# Side-chain changes in a minibinder directed at a CopG domain protein

The target was a ribbon-helix-helix CopG domain-containing protein from Enterobacterales.

Target sequence: MIAVSLPDDLLAKLDDVVAKTGKKRSYLIRESLSIYLESIEHMNTDKKVELKTSKPFYETLIEEFKESTELVTDARKSPFTMFSDNGKLYVLNAKGNTRALDESSVNKFFDAFKATGSASPISYHDITFNSSYLLAALKNLMEREAL

Starting binder sequence: SDADVTFSDEVMRRSVDQMKEEAAQYEDDPARREELVATAEFLHSMFLASTEPEIKQAFGRALWEFVHDAVNQ

Backbone model:
């Protein structure tokens, strides 16, 4: 058994659910924690992850993709290549089209990902149309522990 | 979640512009180029014309996803 302190606003939300469902606090906490921990095994929920360095994400991508790297988008399984050249970041899609990725948009994408942890490209609709590529690159970097 | 996404006028304008950029890459297929742009402009027109919020946002999502699919080919 452990004791956990909850912020007042979270406790109020929990008690509202207790009142609406008739389920006990301990049941709701255990079930919610189970769901959350299982979701971590299948996706990155980085809201609590603190990077050791504060290097901008765009710069990280430049450094890590100096060698052309083949990647696949998660949902569509669309193959693409990410590479950097002369300090700029590019994607080459399967149709042979090359796109330069905007530094500001890449950094805003990462800021939004840190805030939400969303693996869904549409979550970044107001930032970039390249979020499927960026999510795949992010997953690759996390798998090789470069973040 | 995806259900919480709200499409703004500015995002919709950027979506049409992005599709025009994507369509320009179809140098050998002018009919396909015209089809892509016309579809995006139609969805944008429906977004602008819609007064019911749920219907308006459905057109916004359709436009954004149409362009996103083109970008991620």
């Amino acid at each position: 058994m452990i004791a956990v302190s909850l912020p007042d606003d979270l406790l109020a939300k929990l008690d509202d659910v207790v009142a609406k469902t008739g389920k006990k606090r301990s049941y709701l906490i255990r079930e919610s924690l189970s769901i959350y921990l299982e979701s971590i095994e299948h996706m990155n929920t980085d809201k609590k992850v603190e990077l050791k360095t504060s290097k901008p994400f765009y710069e990280t991508l430049i450094e890590e993709f100096k060698e052309s790297t083949e990647l696949v988008t998660d949902a569509r399984k669309s193959p693409f290549t990410m590479f950097s050249d002369n300090g700029k970041l590019y994607v080459l899609n399967a149709k042979g089209n090359t796109r330069a990725l905007d530094e500001s948009s890449v950094n805003k994408f990462f800021d939004a990902f840190k805030a939400t942890g969303s693996a869904s490209p549409i979550s970044y609709h107001d930032i970039t149309f390249n979020s499927s590529y960026l999510l795949a690159a992010l997953k690759n970097l996390m798998e090789r522990e470069a973040l | 979640s995806d259900a919480d996404v709200t499409f703004s006028d500015e995002v919709m304008r950027r979506s049409v512009d992005q599709m025009k950029e994507e369509a320009a890459q179809y140098e050998d297929d002018p009919a396909r180029r015209e089809e892509l742009v016309a579809t995006a402009e139609f969805l944008h027109s429906m977004f602008l014309a819609s007064t019911e919020p749920e219907i308006k946002q459905a057109f916004g999502r359709a436009l954004w996803e149409f362009v996103h699919d083109a970008v991620n080919q």

All structures and outcomes described here were computed, and none was measured experimentally.

1. The first variant changed the starting binder from P to E at position 53 and H to M at position 68, both in helix 3. Predicted affinity was much higher. Position 53 made no lasting target contact in either form. H68 had touched target P121 and F129 and hydrogen-bonded to S132, whereas M68 kept only F129, which binder R14 and S15 now also reached. A flexible, nonpolar methionine may suit that aromatic ring, although neither change was tested alone. This variant became the parent sequence.

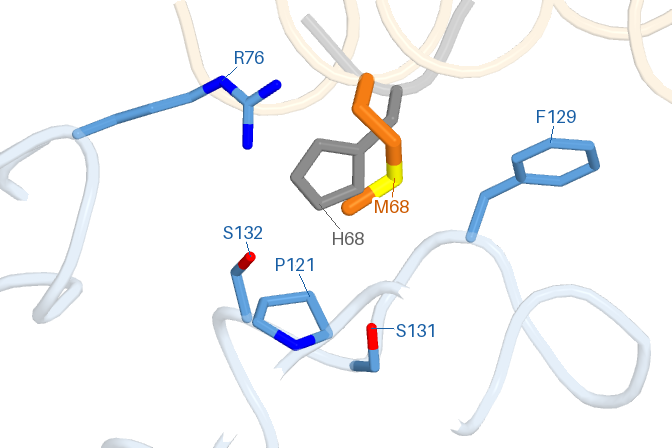
H to M at position 68 near target P121, F129 and S132, with the old side chain gray, the new one orange and target residues blue. In every panel, a dashed line is a polar contact in that particular model; the text follows the consensus of the predictions, so the two can differ.

2. Changing D to Y at position 2, F to E at position 7 and E to D at position 22 was predicted to diminish binding greatly. No reliable pose emerged. In the parent sequence, D2 hydrogen-bonded to target S120, F7 lay against target I122 and H125, and E22 formed a salt bridge with target R99. Replacing a packed ring with a charge was one plausible cost.

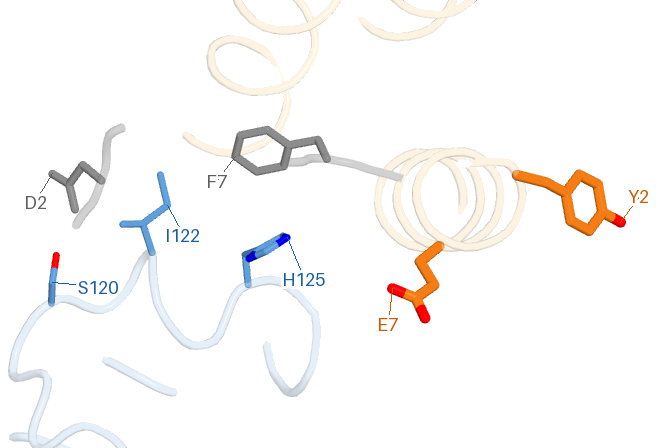
D to Y at position 2 and F to E at position 7, overlaid on the parent pose near target S120, I122 and H125.

3. With F to T at position 7 and N to L at position 72, both in loops, predicted binding was far weaker. The model could not place this binder confidently. Threonine was probably too small to cover target I122 and H125 as F7 had, while leucine replaced a polar residue resting on target R76.

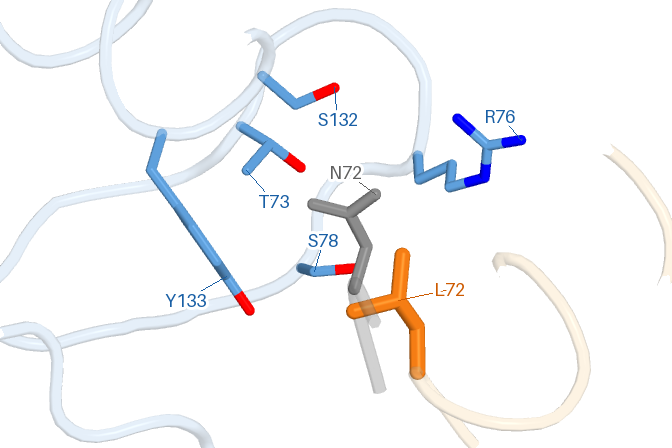
N to L at position 72, overlaid on the parent pose near target R76 and S78.

4. A variant with R to V at position 14 and N to V at position 72 was far inferior by the score. The pose moved. R14, in helix 1, had hydrogen-bonded to the backbone of target D126 and packed against F129; the short valine could not donate that bond and only grazed the ring. Position 72 exchanged its contacts with target R76 and S78 for a backbone bond to Y133.

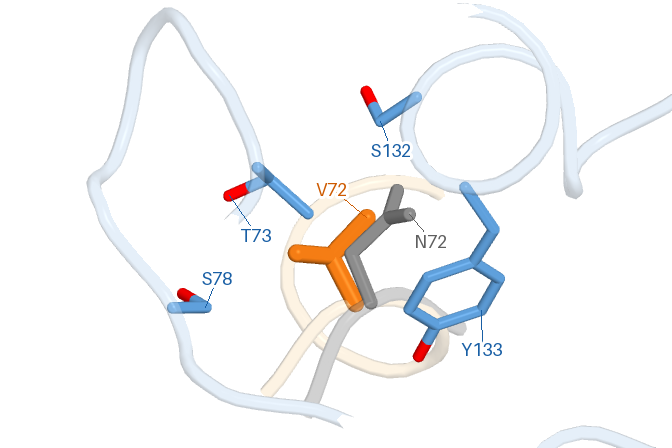
N to V at position 72 near target S78 and Y133, with the parent binder overlaid on the variant's pose.

5. Two changes in helix 1, V to Y at position 11 and E to W at position 22, gave much lower predicted affinity. No dependable pose was found. Tyrosine may have crowded the space that V11 occupied against target H125 and D126, and tryptophan lacked the charge to pair with target R99.

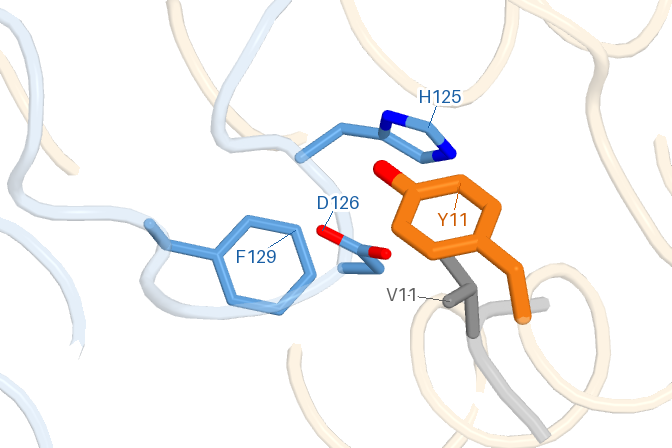
V to Y at position 11 near target H125, D126 and F129.

6. Predicted binding after Y to H at position 26 and D to H at position 69 was much weaker. The loop residue Y26 had hydrogen-bonded to target K95, which histidine scarcely reached. In helix 3, H69 still hydrogen-bonded to target R76 but lost the aspartate's salt bridge, suggesting that a negative charge served better there.

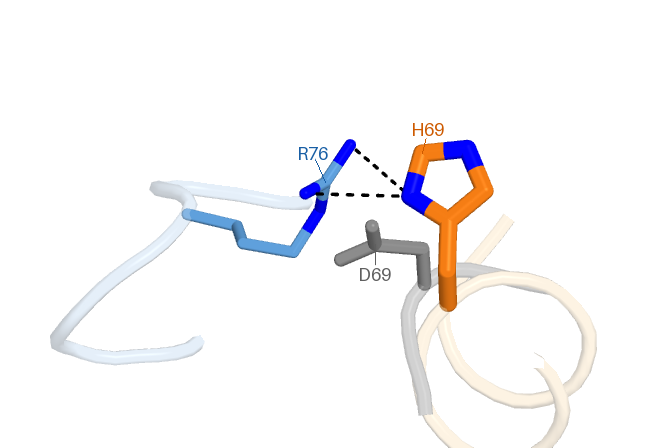
D to H at position 69 beside target R76.

7. Changing M to Q at position 68 and Q to W at position 73 left the binder far inferior by the score. Q68 traded packing on target F129 for hydrogen bonds to its backbone and to S132, while position 73 stayed against target K95. The pose shifted, and binder R14 also left F129. The added polar bonds apparently did not make up for the lost packing.

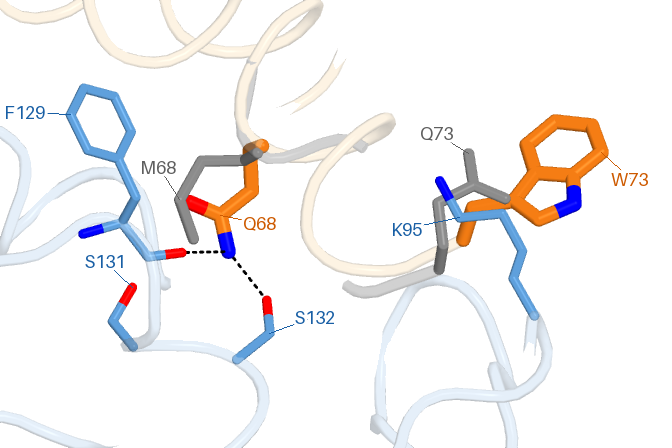
M to Q at position 68 and Q to W at position 73 near target K95, F129 and S132, with the parent binder overlaid on the variant's pose.

8. Together, S to I at position 15, E to D at position 22 and Y to R at position 26 were predicted to diminish binding sharply. The placement became uncertain. Isoleucine may have been too bulky where S15 met target F129, aspartate shortened the reach toward target R99, and arginine put a positive charge near target K95.

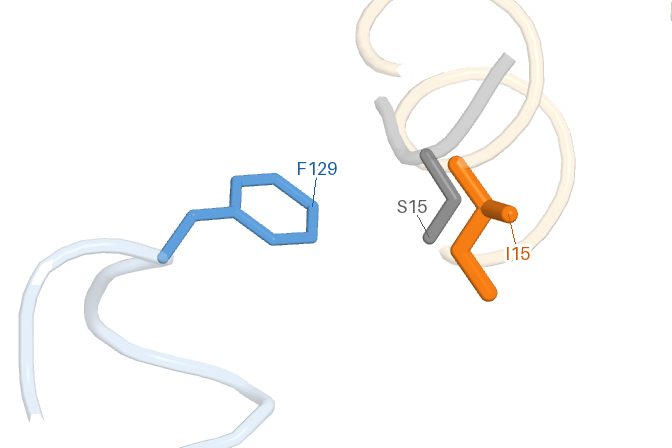
S to I at position 15, overlaid on the parent pose beside target F129.

9. For D to E at position 2 with R to Q at position 61, predicted affinity was far lower. Both original residues had rested on target I122, and D2 also bonded to target S120. Without a trustworthy pose, the contacts could not explain so large an effect from fairly mild changes.

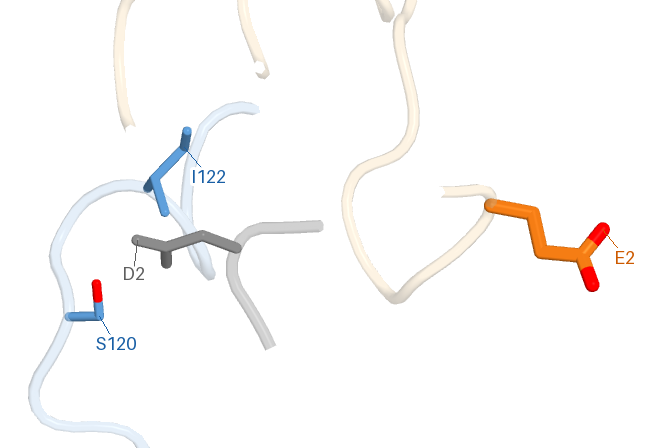
D to E at position 2, overlaid on the parent pose near target S120 and I122.

10. Changing Q to K at position 18 and E to M at position 65 made predicted binding much weaker. No pose was well supported. Q18 had packed against target F129, and lysine there might have been repelled by the nearby target R99. Methionine could not keep the salt bridge from E65 to target R76.

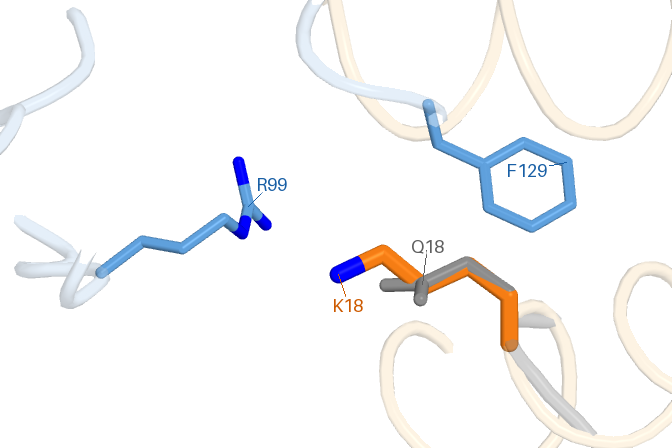
Q to K at position 18, overlaid on the parent pose near target R99 and F129.

11. The combination of S to A at position 15, Q to Y at position 18 and V to Q at position 71 was predicted to boost binding. A15 stayed against target F129. Where Q18 had touched only F129, Y18 packed against target R99, F129 and N130 and hydrogen-bonded to R99 and N130, probably helped by a broad ring bearing a polar tip. Q71 lost valine's backbone bonds to target R99 and Y133 but bonded to S78 and the F129 backbone. Binder E21 also gained a salt bridge to target R99. All three changes entered the parent sequence.

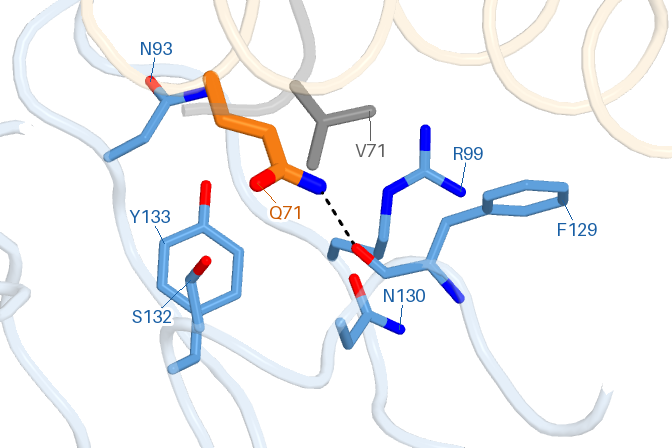
V to Q at position 71 near target R99, F129 and Y133.

12. With T to Y at position 6, Y to F at position 26 and Q to V at position 71, predicted affinity was much lower. Position 6 kept its backbone bond to target H125, and position 26 still lay against target K95. V71 lost the bonds to target S78 and F129 while gaining others to N93 and Y133. Binder V11 and R14 both withdrew from target F129, which may have contributed.

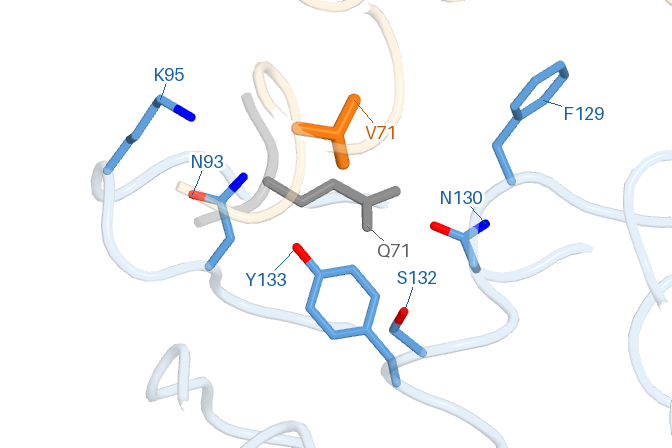
Q to V at position 71 near target N93, F129 and Y133.

13. Reverting Y to Q at position 18, along with Q to L at position 25, was inferior by the score. Q18 retained only target F129, losing R99 and N130. L25 still touched target N97 but could not hydrogen-bond to the T98 backbone. The result was consistent with a useful role for Y18, without isolating it.

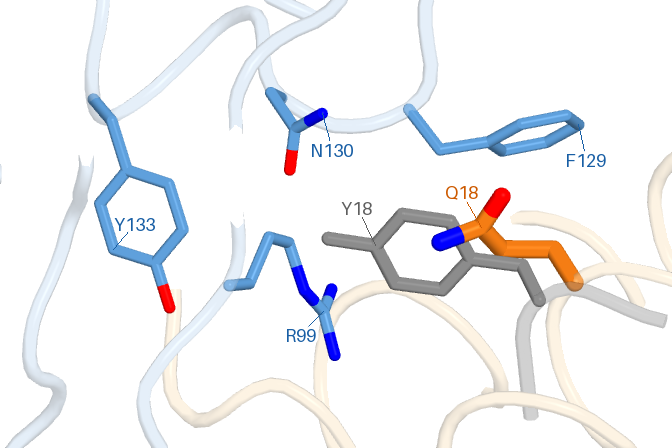
Y to Q at position 18 near target R99, F129 and N130.

14. Predicted binding was stronger with I to E at position 55 and E to A at position 65, both in helix 3. Position 55 had no persistent target contact before or after, and A65 gave up the salt bridge to target R76. Elsewhere, binder Y26, W64 and N72 gained contacts with target N97, H125 and S78, respectively, while V67 and Q71 lost some. The changed residues' own contacts did not explain the gain. This variant became the parent sequence.

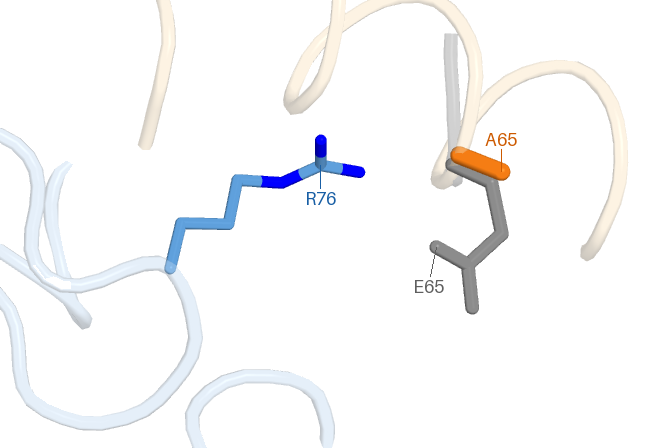
E to A at position 65 beside target R76.

15. A variant carrying E to Q at position 21 and M to Y at position 68 had far lower predicted affinity. The salt bridge from position 21 to target R99 became a neutral hydrogen bond. Y68 lay against target R76 and P121 instead of F129, and the pose shifted, perhaps to accommodate the rigid ring.

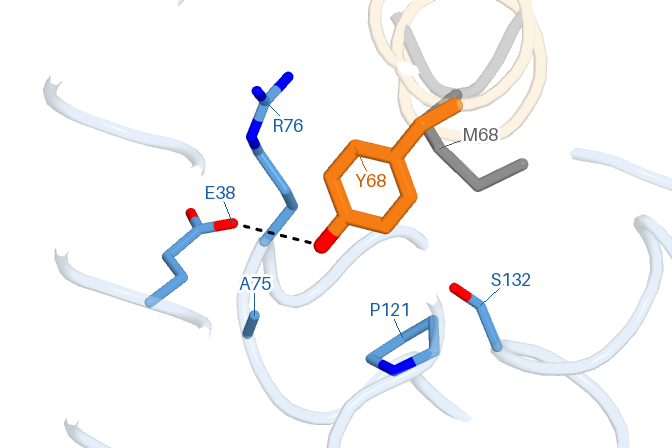
M to Y at position 68 near target R76 and P121, with the parent binder overlaid on the variant's pose.

16. Changing T to Y at position 6, D to N at position 17 and Q to V at position 71 was predicted to diminish binding. Position 6 preserved its backbone bond to target H125, and position 17 remained without stable contacts. V71 formed a backbone bond to target Y133, which Q71 had only brushed. These contacts offered no clear reason for the decline.

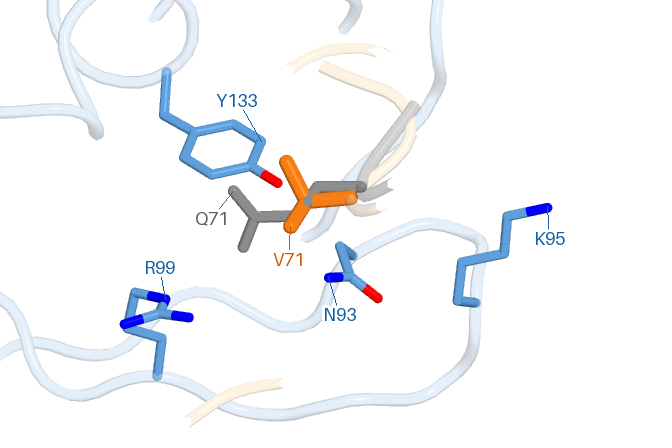
Q to V at position 71 near target N93, K95, R99 and Y133.

17. With Y to T at position 18 and N to S at position 72, the binder was far inferior by the score. It had no convincing pose. Threonine was probably too short to span target R99, F129 and N130, and serine may have lost the packing of N72 against target A94.

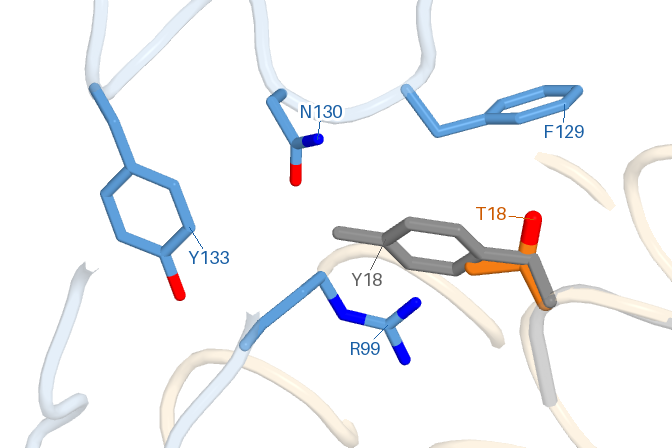
Y to T at position 18, overlaid on the parent pose near target R99, F129 and N130.

Variant 14 was the best overall, with a confidently modelled interface and much stronger predicted binding than the starting binder. It carried A15, Y18, E53, E55, A65, M68 and Q71.

Final binder sequence: SDADVTFSDEVMRRAVDYMKEEAAQYEDDPARREELVATAEFLHSMFLASTEEEEKQAFGRALWAFVMDAQNQ

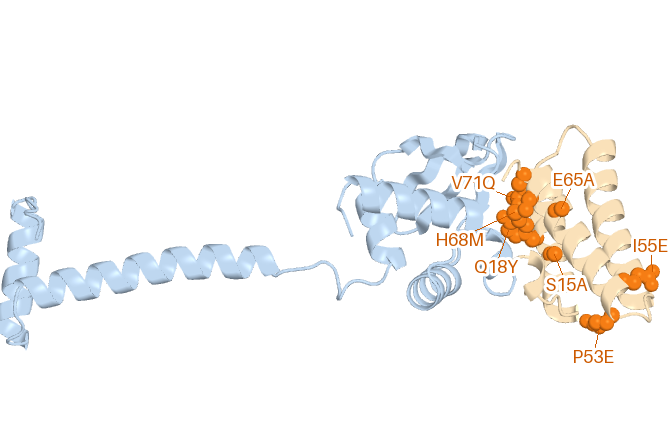
The final complex, with the target pale blue, the binder pale orange and side chains differing from the start as orange spheres.

Because changes always came in groups, the preferences at individual positions remained inferences. The predictions favored enclosing target F129 with binder V11, R14, a small A15, Y18, W64 and a flexible, nonpolar M68. They also favored hydrophobic cover of target I122 and H125 by binder V5, F7 and W64. Near target R99, the preferred arrangement was tyrosine at binder position 18 with glutamates at 21 and 22. Target R76 was paired with binder D69, while the second acid at position 65 proved dispensable. Polar binder residues Q25, Y26 and N72 supplied further hydrogen bonds.

The predictions disfavored variants that put bulk at binder positions 11 or 15, removed the rings at 7 or 18, shortened R14 or E22, neutralized E21 or D69, or replaced M68 with glutamine or tyrosine.